# Designing an antibody Fv against a PepSY domain

The target is a PepSY domain-containing protein from Sulfurihydrogenibium sp.

Target sequence: MIAQIFNNMQFKLKNLARSKFYERKIFRMAEEITKRLIANQVNYDFMFSDNAVYIEELDKSGRVVEVVKLDLNTGEYVVMDLEKYLKGGY

Starting Fv, with VH and VL each numbered sequentially: VH: QVQLVQSGAEVKKPGSSVKVSCKASGGSFRRTSVSWVRQAPGQGLEWMGGIIPIFGIANYAQKFQGRVTITADESSAYMELSSLRSEDTAVYYCATALPGPKSRALAYWGQGTLVTVSS VL: DIQMTQSPSTLSASVGDRVTITCRASQNVYTFVAWYQQKPGKAPNLLIYKASTLHTGVPSRFSGSGSGTEFTLTISSLQPDDLATYYCQQLNPPTTFGQGTKVEVK

Structure prediction before any mutation:
């Protein structure tokens, strides 16, 4: 589910990433992401690392079912290989 | 290197709410993950929830869902616990995590805030 | 939620002894385990993360091992300063702590 949500906002995230005002762009990216996750009733968790954030989609029991890595500098995302991610491969 | 300073001890009545603050200095607060962990007297550590301040996105342990609200601004995180009971008497800590996926290891801790709930 | 069970609950040992604390996860947590030391009246201190990585400034007598569901914190030669309660934590969402192991020095 979250992969499609990120695909639908890819253009907006890339556009926001072009801003020279680093803190403002990150806040605006977070607003856009949060709005869409809430609107789609997605259970999620976030982890910040370096200049990326990992968005974890959770099932009803709290287990991770899909992970997106968002590059905060470019606004580009990748869907992580779930098995590799859960084993500590990034 | 982040230093975390928490608000002072509080005494509360059952049924009320408490809001504990956690002010960061000397580091990159906005891009860290901040957790709230409590410890009842003589008991173990209990994770309550966390937030990524730059994203303003919080998550909560199932036990506290509906009673806890975690927020942040540019330099501080806040934890509000409502409908207090005597069982909520504890020291409440804020702590920041090491960076990285699944790196919720809590490297820097506040001094703790004692919240006492008594009638 | 993933439960973390520590053993023993209390441990009494002499200075110089090798001390071992075990933590068992209810599900596979891979290597995403941290260990903490807490002295009375103080906040916990991070000792180890990713099961075996020593945090900056932690004495080399502390070590960690394990993967999957079983994890061990070892103190190779117990010192008086090691009187504390030790906690494991699994780092998968939602993160959870073990119940703690109190180490007493004889």
């Amino acid at each position: 589910m979250i992969a499609q949500i990120f695909n639908n906002m890819q253009f907006k995230l890339k556009n926001l990433a072009r801003s020279k005002f680093y803190e403002r762009k990150i806040f605006r990216m977070a607003e856009e992401i949060t709005k869409r996750l809430i609107a789609n009733q997605v259970n999620y968790d976030f982890m910040f690392s370096d200049n990326a954030v990992y968005i974890e989609e959770l099932d009803k029991s709290g287990r991770v079912v899909e992970v997106v890595k968002l590059d905060l500098n470019t606004g580009e995302y990748v869907v992580m290989d779930l098995e590799k991610y859960l084993k500590g491969g990034y | 290197q982040v230093q975390l300073v928490q608000s002072g001890a509080e005494v509360k009545k059952p049924g009320s709410s408490v809001k504990v603050s956690c002010k960061a200095s000397g580091g990159s607060f906005r891009r860290t993950s901040v957790s709230w962990v409590r410890q009842a007297p003589g008991q173990g550590l209990e994770w309550m929830g966390g937030i990524i301040p730059i994203f303003g996105i919080a998550n909560y342990a199932q036990k506290f869902q509906g009673r806890v609200t975690i927020t942040a601004d540019e330099s501080s995180a806040y934890m509000e616990l409502s409908s207090l009971r005597s069982e909520d008497t504890a020291v409440y800590y804020c702590a920041t995590a090491l960076p990285g996926p699944k790196s919720r290891a809590l490297a820097y801790w506040g001094q703790g805030t004692l919240v006492t709930v008594s009638s | 939620d993933i439960q973390m069970t520590q053993s023993p609950s209390t441990l009494s040992a002499s200075v110089g002894d090798r001390v071992t604390i075990t933590c068992r996860a209810s599900q596979n947590v891979y290597t995403f385990v941290a260990w903490y030391q807490q002295k009375p009246g103080k906040a916990p201190n991070l000792l180890i993360y990713k099961a075996s990585t020593l945090h900056t400034g932690v004495p080399s007598r502390f070590s960690g091992s394990g993967s999957g569901t079983e994890f061990t914190l070892t103190i190779s030669s117990l010192q008086p300063d090691d009187l504390a309660t030790y906690y494991c934590q699994q780092l998968n969402p939602p993160t959870t702590f073990g119940q703690g192991t109190k180490v007493e020095v004889k």

All structures and outcomes here come from computer modelling, and none has been measured in the laboratory.

## CDR-H3 and the CDR1 loops

Round 1 combines VH K102L, VH R104I and VL F32V, and predicted affinity decreases relative to the starting design. In that design, VH Arg104 forms salt bridges with target Asp45 and Glu56, VH Lys102 lies against target Met47 and Tyr85, and VL Phe32 covers target Leu86 to Gly88. The variant cannot be placed reliably. Lost charge pairing and a smaller VL side chain are both plausible causes.

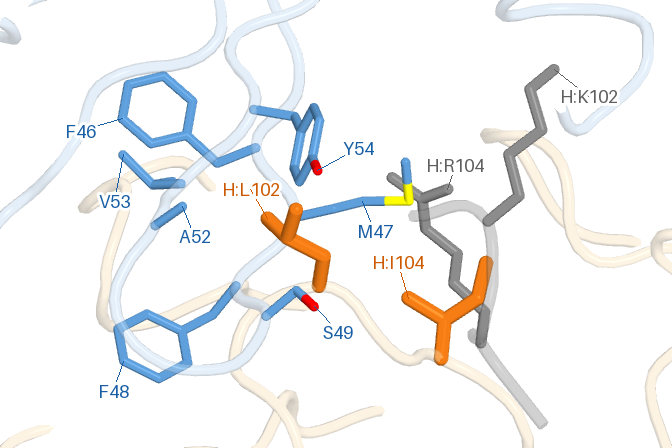
VH K102L and R104I overlaid on the earlier pose near target Phe46 to Ser49, with old side chains gray, new ones orange and target residues blue. These views use one predicted model apiece and draw its polar contacts as dashes; the text follows the consensus of the predictions, so the two can differ.

In round 2, VH G100L with VL Y30F is predicted to impair binding. In the current lead, the VH Gly100 backbone hydrogen-bonds to target Phe48 and Ser49, while VL Tyr30 rests against target Leu86 and Lys87. With no dependable model of the new complex, neither the added bulk nor the missing hydroxyl can be blamed.

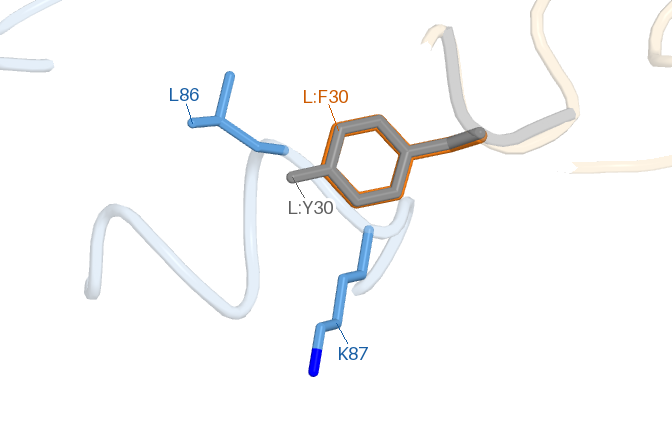
VL Y30F overlaid on the earlier pose beside target Leu86 and Lys87.

Round 3 tests VH R31T alone, and predicted affinity holds steady. Threonine keeps arginine's contact with target Phe48 but gives up its hydrogen bond and packing with target Tyr22. Elsewhere, VH Lys102 leaves target Met47 and VL Gln27 loses its bond to target Arg63. These contacts seem dispensable here, and the current lead stays.

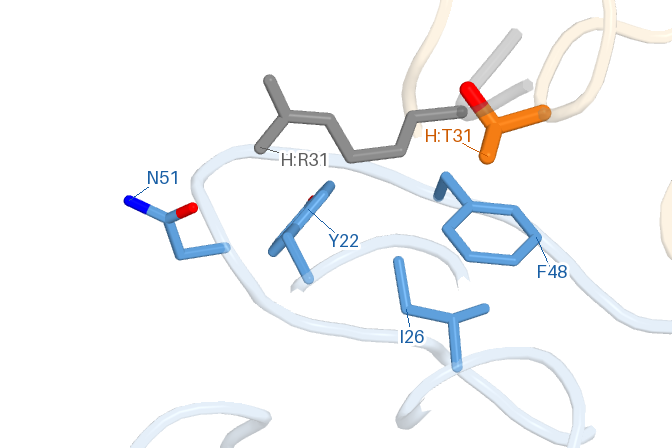
VH R31T near target Tyr22, Ile26, Phe48 and Asn51.

Round 4 pairs VH R30H with VL Y30I, and predicted affinity decreases. Mostly neutral histidine is a poor substitute for VH Arg30 in its salt bridge with target Glu23, and isoleucine offers target Leu86 and Lys87 no flat ring. Either could matter, but the variant's position on the target is uncertain.

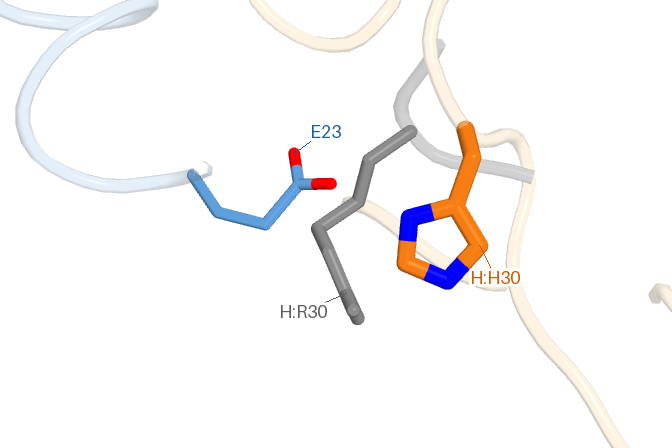
VH R30H beside target Glu23.

## Contacts with the target's helices

The round 5 swap, VH I54L in CDR-H2, leaves predicted affinity essentially unchanged. Leucine meets target Ile26 and Phe48 just as isoleucine does, suggesting that this hydrophobic patch accepts either branching pattern. The current lead keeps isoleucine.

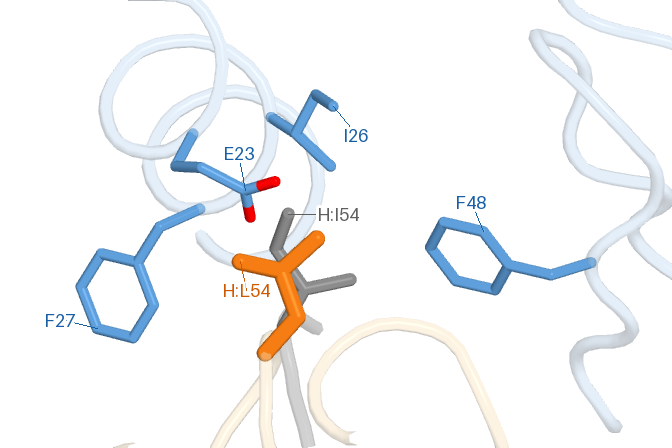
VH I54L among target Glu23, Ile26, Phe27 and Phe48.

Round 6 makes VL F32W, and predicted affinity increases. Phenylalanine only lies against target Leu86, Lys87 and Gly88. Tryptophan keeps the Gly88 contact and hydrogen-bonds to the Leu86 backbone, probably gaining from an indole NH that phenylalanine lacks. VL Tyr30 also bonds to target Glu83, and VH Ile54 reaches target Glu23, although VH Glu74 comes close to that like charge. This design becomes the current lead.

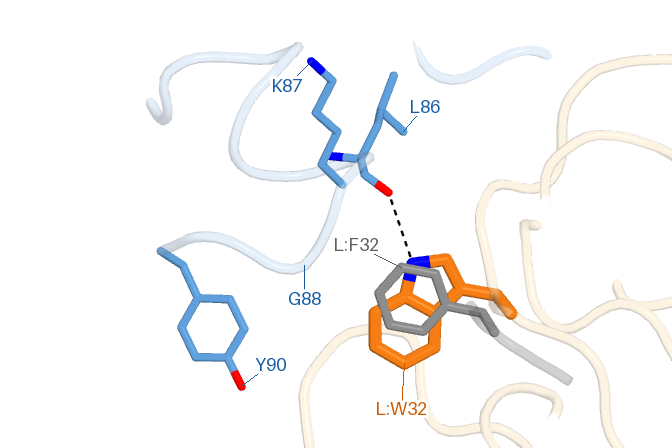
VL F32W beside target Leu86, Lys87, Gly88 and Tyr90.

Round 7 brings VH R30S, VH R31N and VL Y30L, which together are predicted to impair binding. VH Ser30 loses the salt bridge to target Glu23 and merely grazes target Phe48. VH Asn31 retains Phe48 but not target Tyr22. VL Leu30 keeps target Leu86 while losing Lys87 and the Glu83 bond. These losses apparently outweigh gains such as a backbone hydrogen bond between VH Lys102 and target Tyr85.

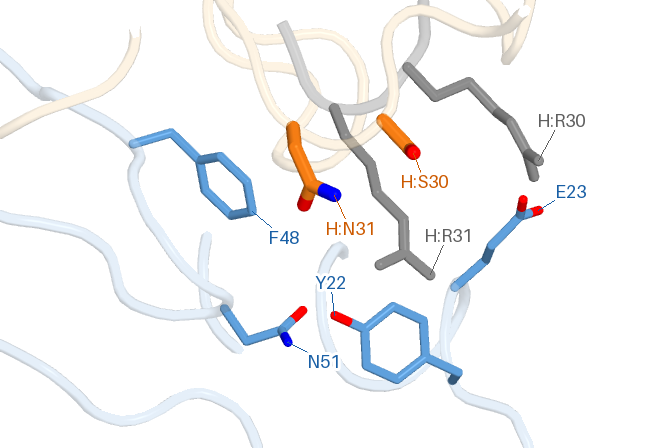
VH R31N and R30S near target Tyr22, Glu23, Phe48 and Asn51.

## CDR-H3 along the target's strand

With VH R30N, S103L and R104E in round 8, predicted affinity decreases sharply. VH Ser103 only brushes target Met47 in the current lead, but both arginines form salt bridges. Glutamate at VH 104 would face target Asp45 and Glu56 with their own negative charge. Repulsion is a reasonable inference, though no trustworthy pose confirms it.

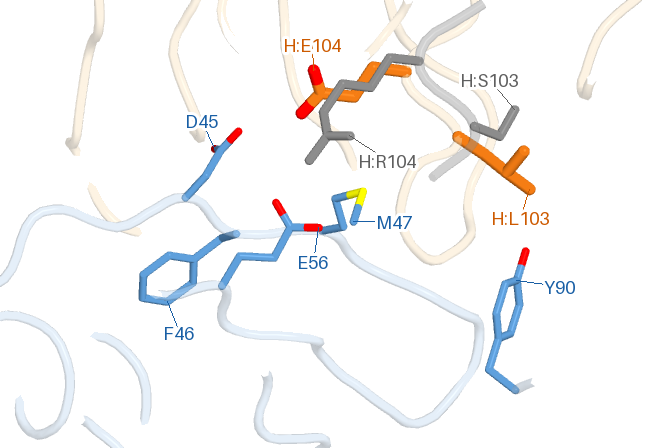
VH R104E and S103L near target Asp45, Phe46, Met47, Glu56 and Tyr90.

Round 9 tries VH R31S, G100I and R104Y, a set predicted to impair binding severely. In the current lead, VH Arg31 contacts target Tyr22 and Phe48, and VH Gly100 skims target Met47 to Ser49. The variant's placement is unresolved. Tyrosine cannot reproduce the salt bridges of VH Arg104, making that swap a suspect, as in rounds 1 and 8, though it is never tested alone.

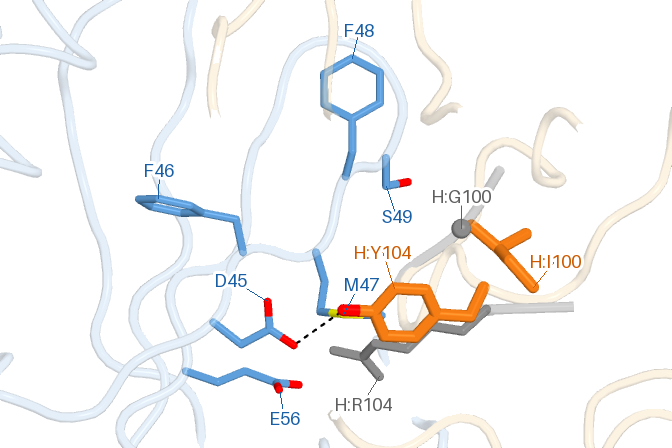
VH R104Y and G100I along target Asp45 to Ser49 and Glu56.

In round 10, VH S33F, P101Y and K102N go in together, and predicted affinity increases greatly. VH Ser33 has no stable partner, whereas Phe33 nestles against target Phe46 and Phe48. VH Tyr101 trades proline's contacts with target Tyr54 and Tyr90 for a backbone hydrogen bond to target Ser49. VH Asn102 meets target Met47 instead of Tyr85.

Around them, VH Ser103 pairs backbone to backbone with target Phe48, VH Arg31 bonds to target Asn73, and VH Ile52 reaches target Val53. VH Ile54 loses Phe48, and VL Tyr30 its bond to target Glu83. Aromatic burial and a reseated CDR-H3 may both contribute, but the credit cannot be divided. All three swaps enter the current lead.

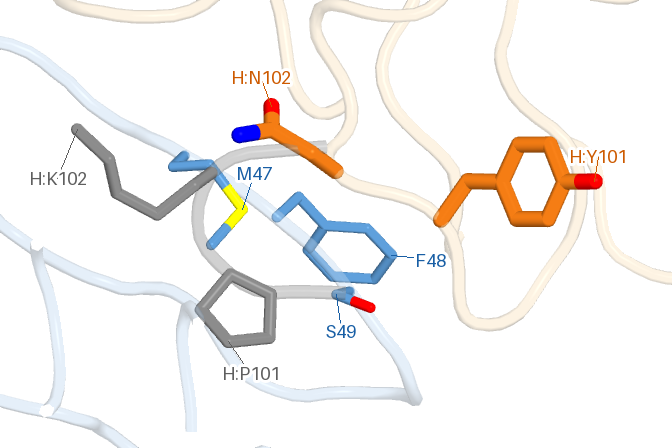
VH P101Y and K102N beside target Met47, Phe48 and Ser49, with the old binder overlaid on the new pose.

Round 11 applies VH R31N and N102I, and predicted affinity decreases steeply. VH Ile102 extends its contacts from target Met47 to Ser49, Tyr54 and Tyr90, and bonds to the Phe48 backbone. However, VH Asn31 only touches target Phe48, abandoning arginine's hydrogen bonds to target Tyr22, Asn51 and Asn73. VH Ile57 also slides from target Ala30 and Phe46 to Tyr44. The arginine may matter more now than in round 3, although this pair cannot establish that.

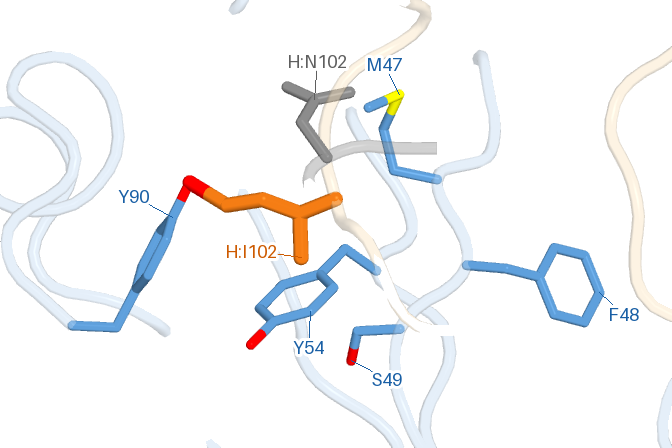
VH N102I among target Met47, Phe48, Ser49, Tyr54 and Tyr90.

Round 12 isolates VH G100I, with no appreciable change in predicted affinity. Like glycine, isoleucine makes only glancing contact with target Ser49 and Asp50, while VH Pro99 gains a backbone bond to Asp50. Bulk therefore seems tolerated in this loop arrangement but unrewarded, and the current lead retains glycine.

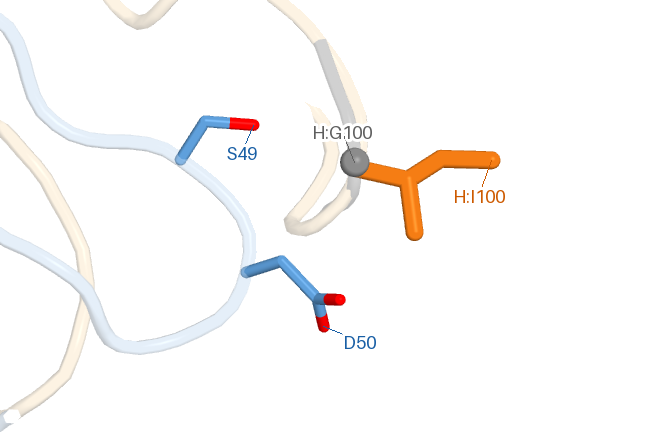
VH G100I beside target Ser49 and Asp50.

## CDR-H2 between helix and sheet

The round 13 swaps, VH I52V and N59D, are predicted to impair binding greatly. In the current lead, VH Ile52 touches target Phe48 and Val53, and VH Asn59 hydrogen-bonds to target Asp45. Valine would shorten the hydrophobic reach, and aspartate would set acid against acid. Both explanations remain tentative because no reliable complex emerges.

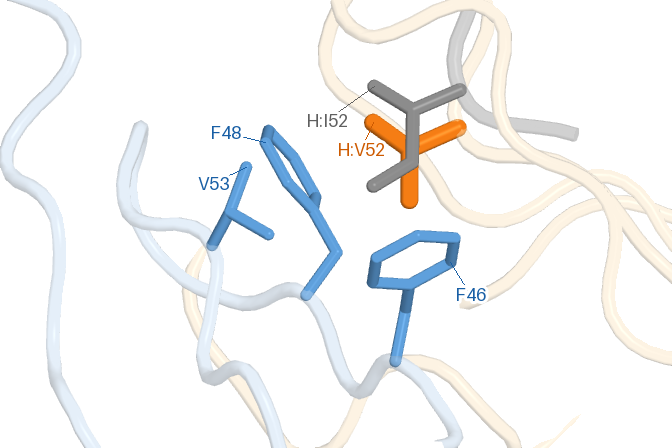
VH I52V overlaid on the earlier pose near target Phe46, Phe48 and Val53.

For round 14, VH R31I, I57T and G100R are combined, and predicted affinity decreases markedly. VH Ile31 touches target Phe48 but cannot supply arginine's hydrogen bonds. VH Thr57 leaves target Ala30, Thr34 and Phe46 to bond with Tyr44, while VH Arg100 scarcely engages the target. The backbone bonds of VH Tyr101 and Ser103 to the strand also vanish, suggesting disruption across the interface.

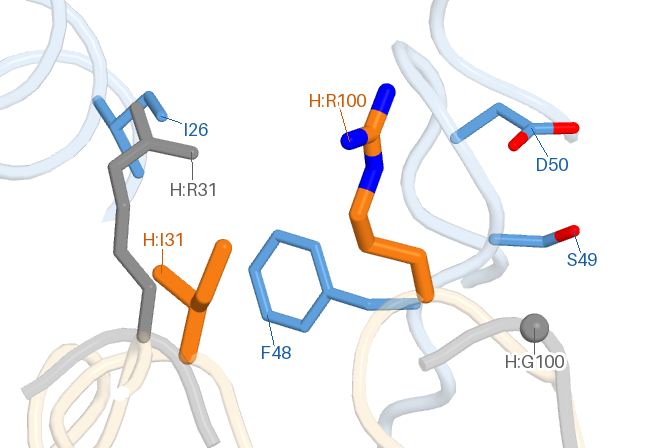
VH R31I and G100R near target Ile26, Phe48, Ser49 and Asp50, with the old binder overlaid on the new pose.

Round 15 introduces VH F55W and S103K, and predicted affinity decreases substantially. VH Trp55 keeps phenylalanine's contacts with target Ala30, Ile33, Phe46 and Val53 and adds Ile26. VH Lys103 gains a salt bridge to target Glu56 but forfeits serine's bonds to the Phe48 backbone. VH Arg31 also releases target Asn51 and Asn73. The new contacts apparently fail to repay the lost hydrogen bonds.

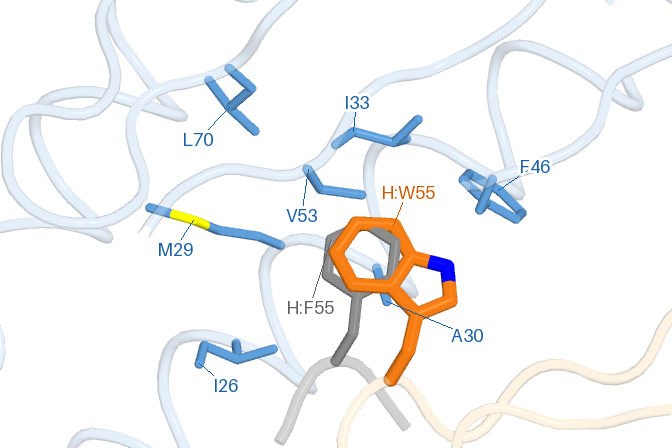
VH F55W among target Ile26, Ala30, Ile33, Phe46 and Val53.

In round 16, VH I57W with S103G is predicted to improve binding. Where isoleucine touches target Ala30, Thr34 and Phe46, tryptophan spans Ile33, Leu37, Tyr44, Phe46, Val53 and Ile55 and hydrogen-bonds to Thr34. VH Gly103 preserves the backbone pairing with target Phe48. VH Phe55 gains target Ile26, while VH Arg104 loses its salt bridge to target Asp45. Filling the groove between helix and sheet is the likely benefit, though neither swap is isolated. Both are kept.

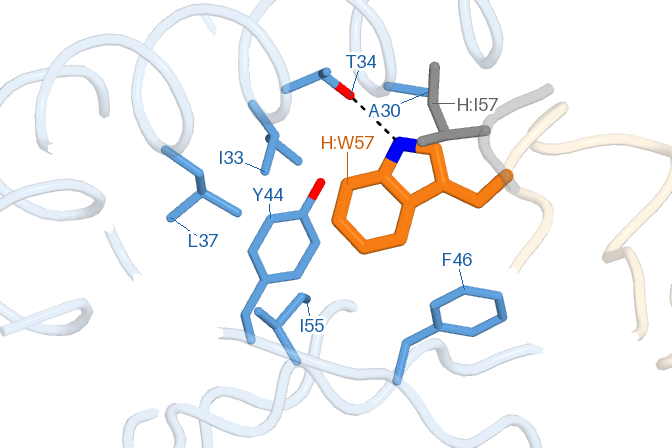
VH I57W among target Ala30, Ile33, Thr34, Leu37, Tyr44, Phe46 and Ile55.

## The whole interface

The round 16 design is the best overall, with a confidently modelled interface and much higher predicted affinity than the start. It carries VH S33F, I57W, P101Y, K102N and S103G, plus VL F32W.

Its sequence: VH: QVQLVQSGAEVKKPGSSVKVSCKASGGSFRRTFVSWVRQAPGQGLEWMGGIIPIFGWANYAQKFQGRVTITADESSAYMELSSLRSEDTAVYYCATALPGYNGRALAYWGQGTLVTVSS VL: DIQMTQSPSTLSASVGDRVTITCRASQNVYTWVAWYQQKPGKAPNLLIYKASTLHTGVPSRFSGSGSGTEFTLTISSLQPDDLATYYCQQLNPPTTFGQGTKVEVK

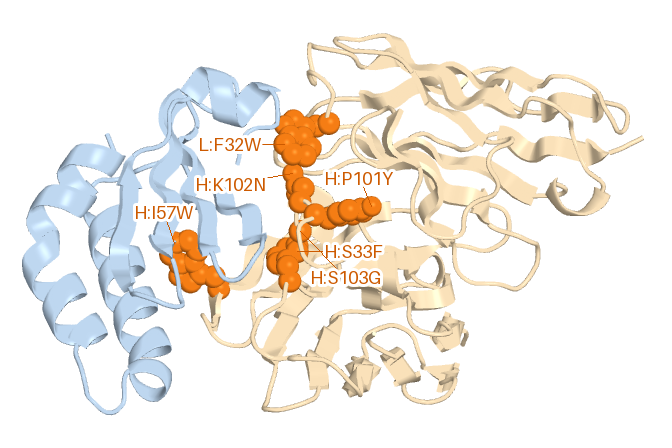
The final complex, with the target pale blue, the binder pale orange and side chains that differ from the start as orange spheres.

The predictions favor covering the target's hydrophobic helix and sheet surface, around Ile26, Ile33, Phe46, Phe48 and Val53, with aromatics at VH 33, 55 and 57 and branched aliphatic residues at VH 52 and 54. They also favor CDR-H3 backbone bonds along target Phe48 to Asp50, seen with Tyr101, Asn102 and a small residue at 103 in VH.

At the polar edges, the preferred designs keep VH Arg104 opposite target Glu56, VH Asn59 beside target Asp45, and VH Arg31 reaching target Glu23, Asn51 and Asn73. In VL, tryptophan at 32 bonds to the target Leu86 backbone, with Tyr30 alongside.

Although the evidence comes from combined swaps, the predictions argue against acids at VH 59 or 104, against removing the interface arginines together, and against trading backbone hydrogen bonds for extra side-chain contact.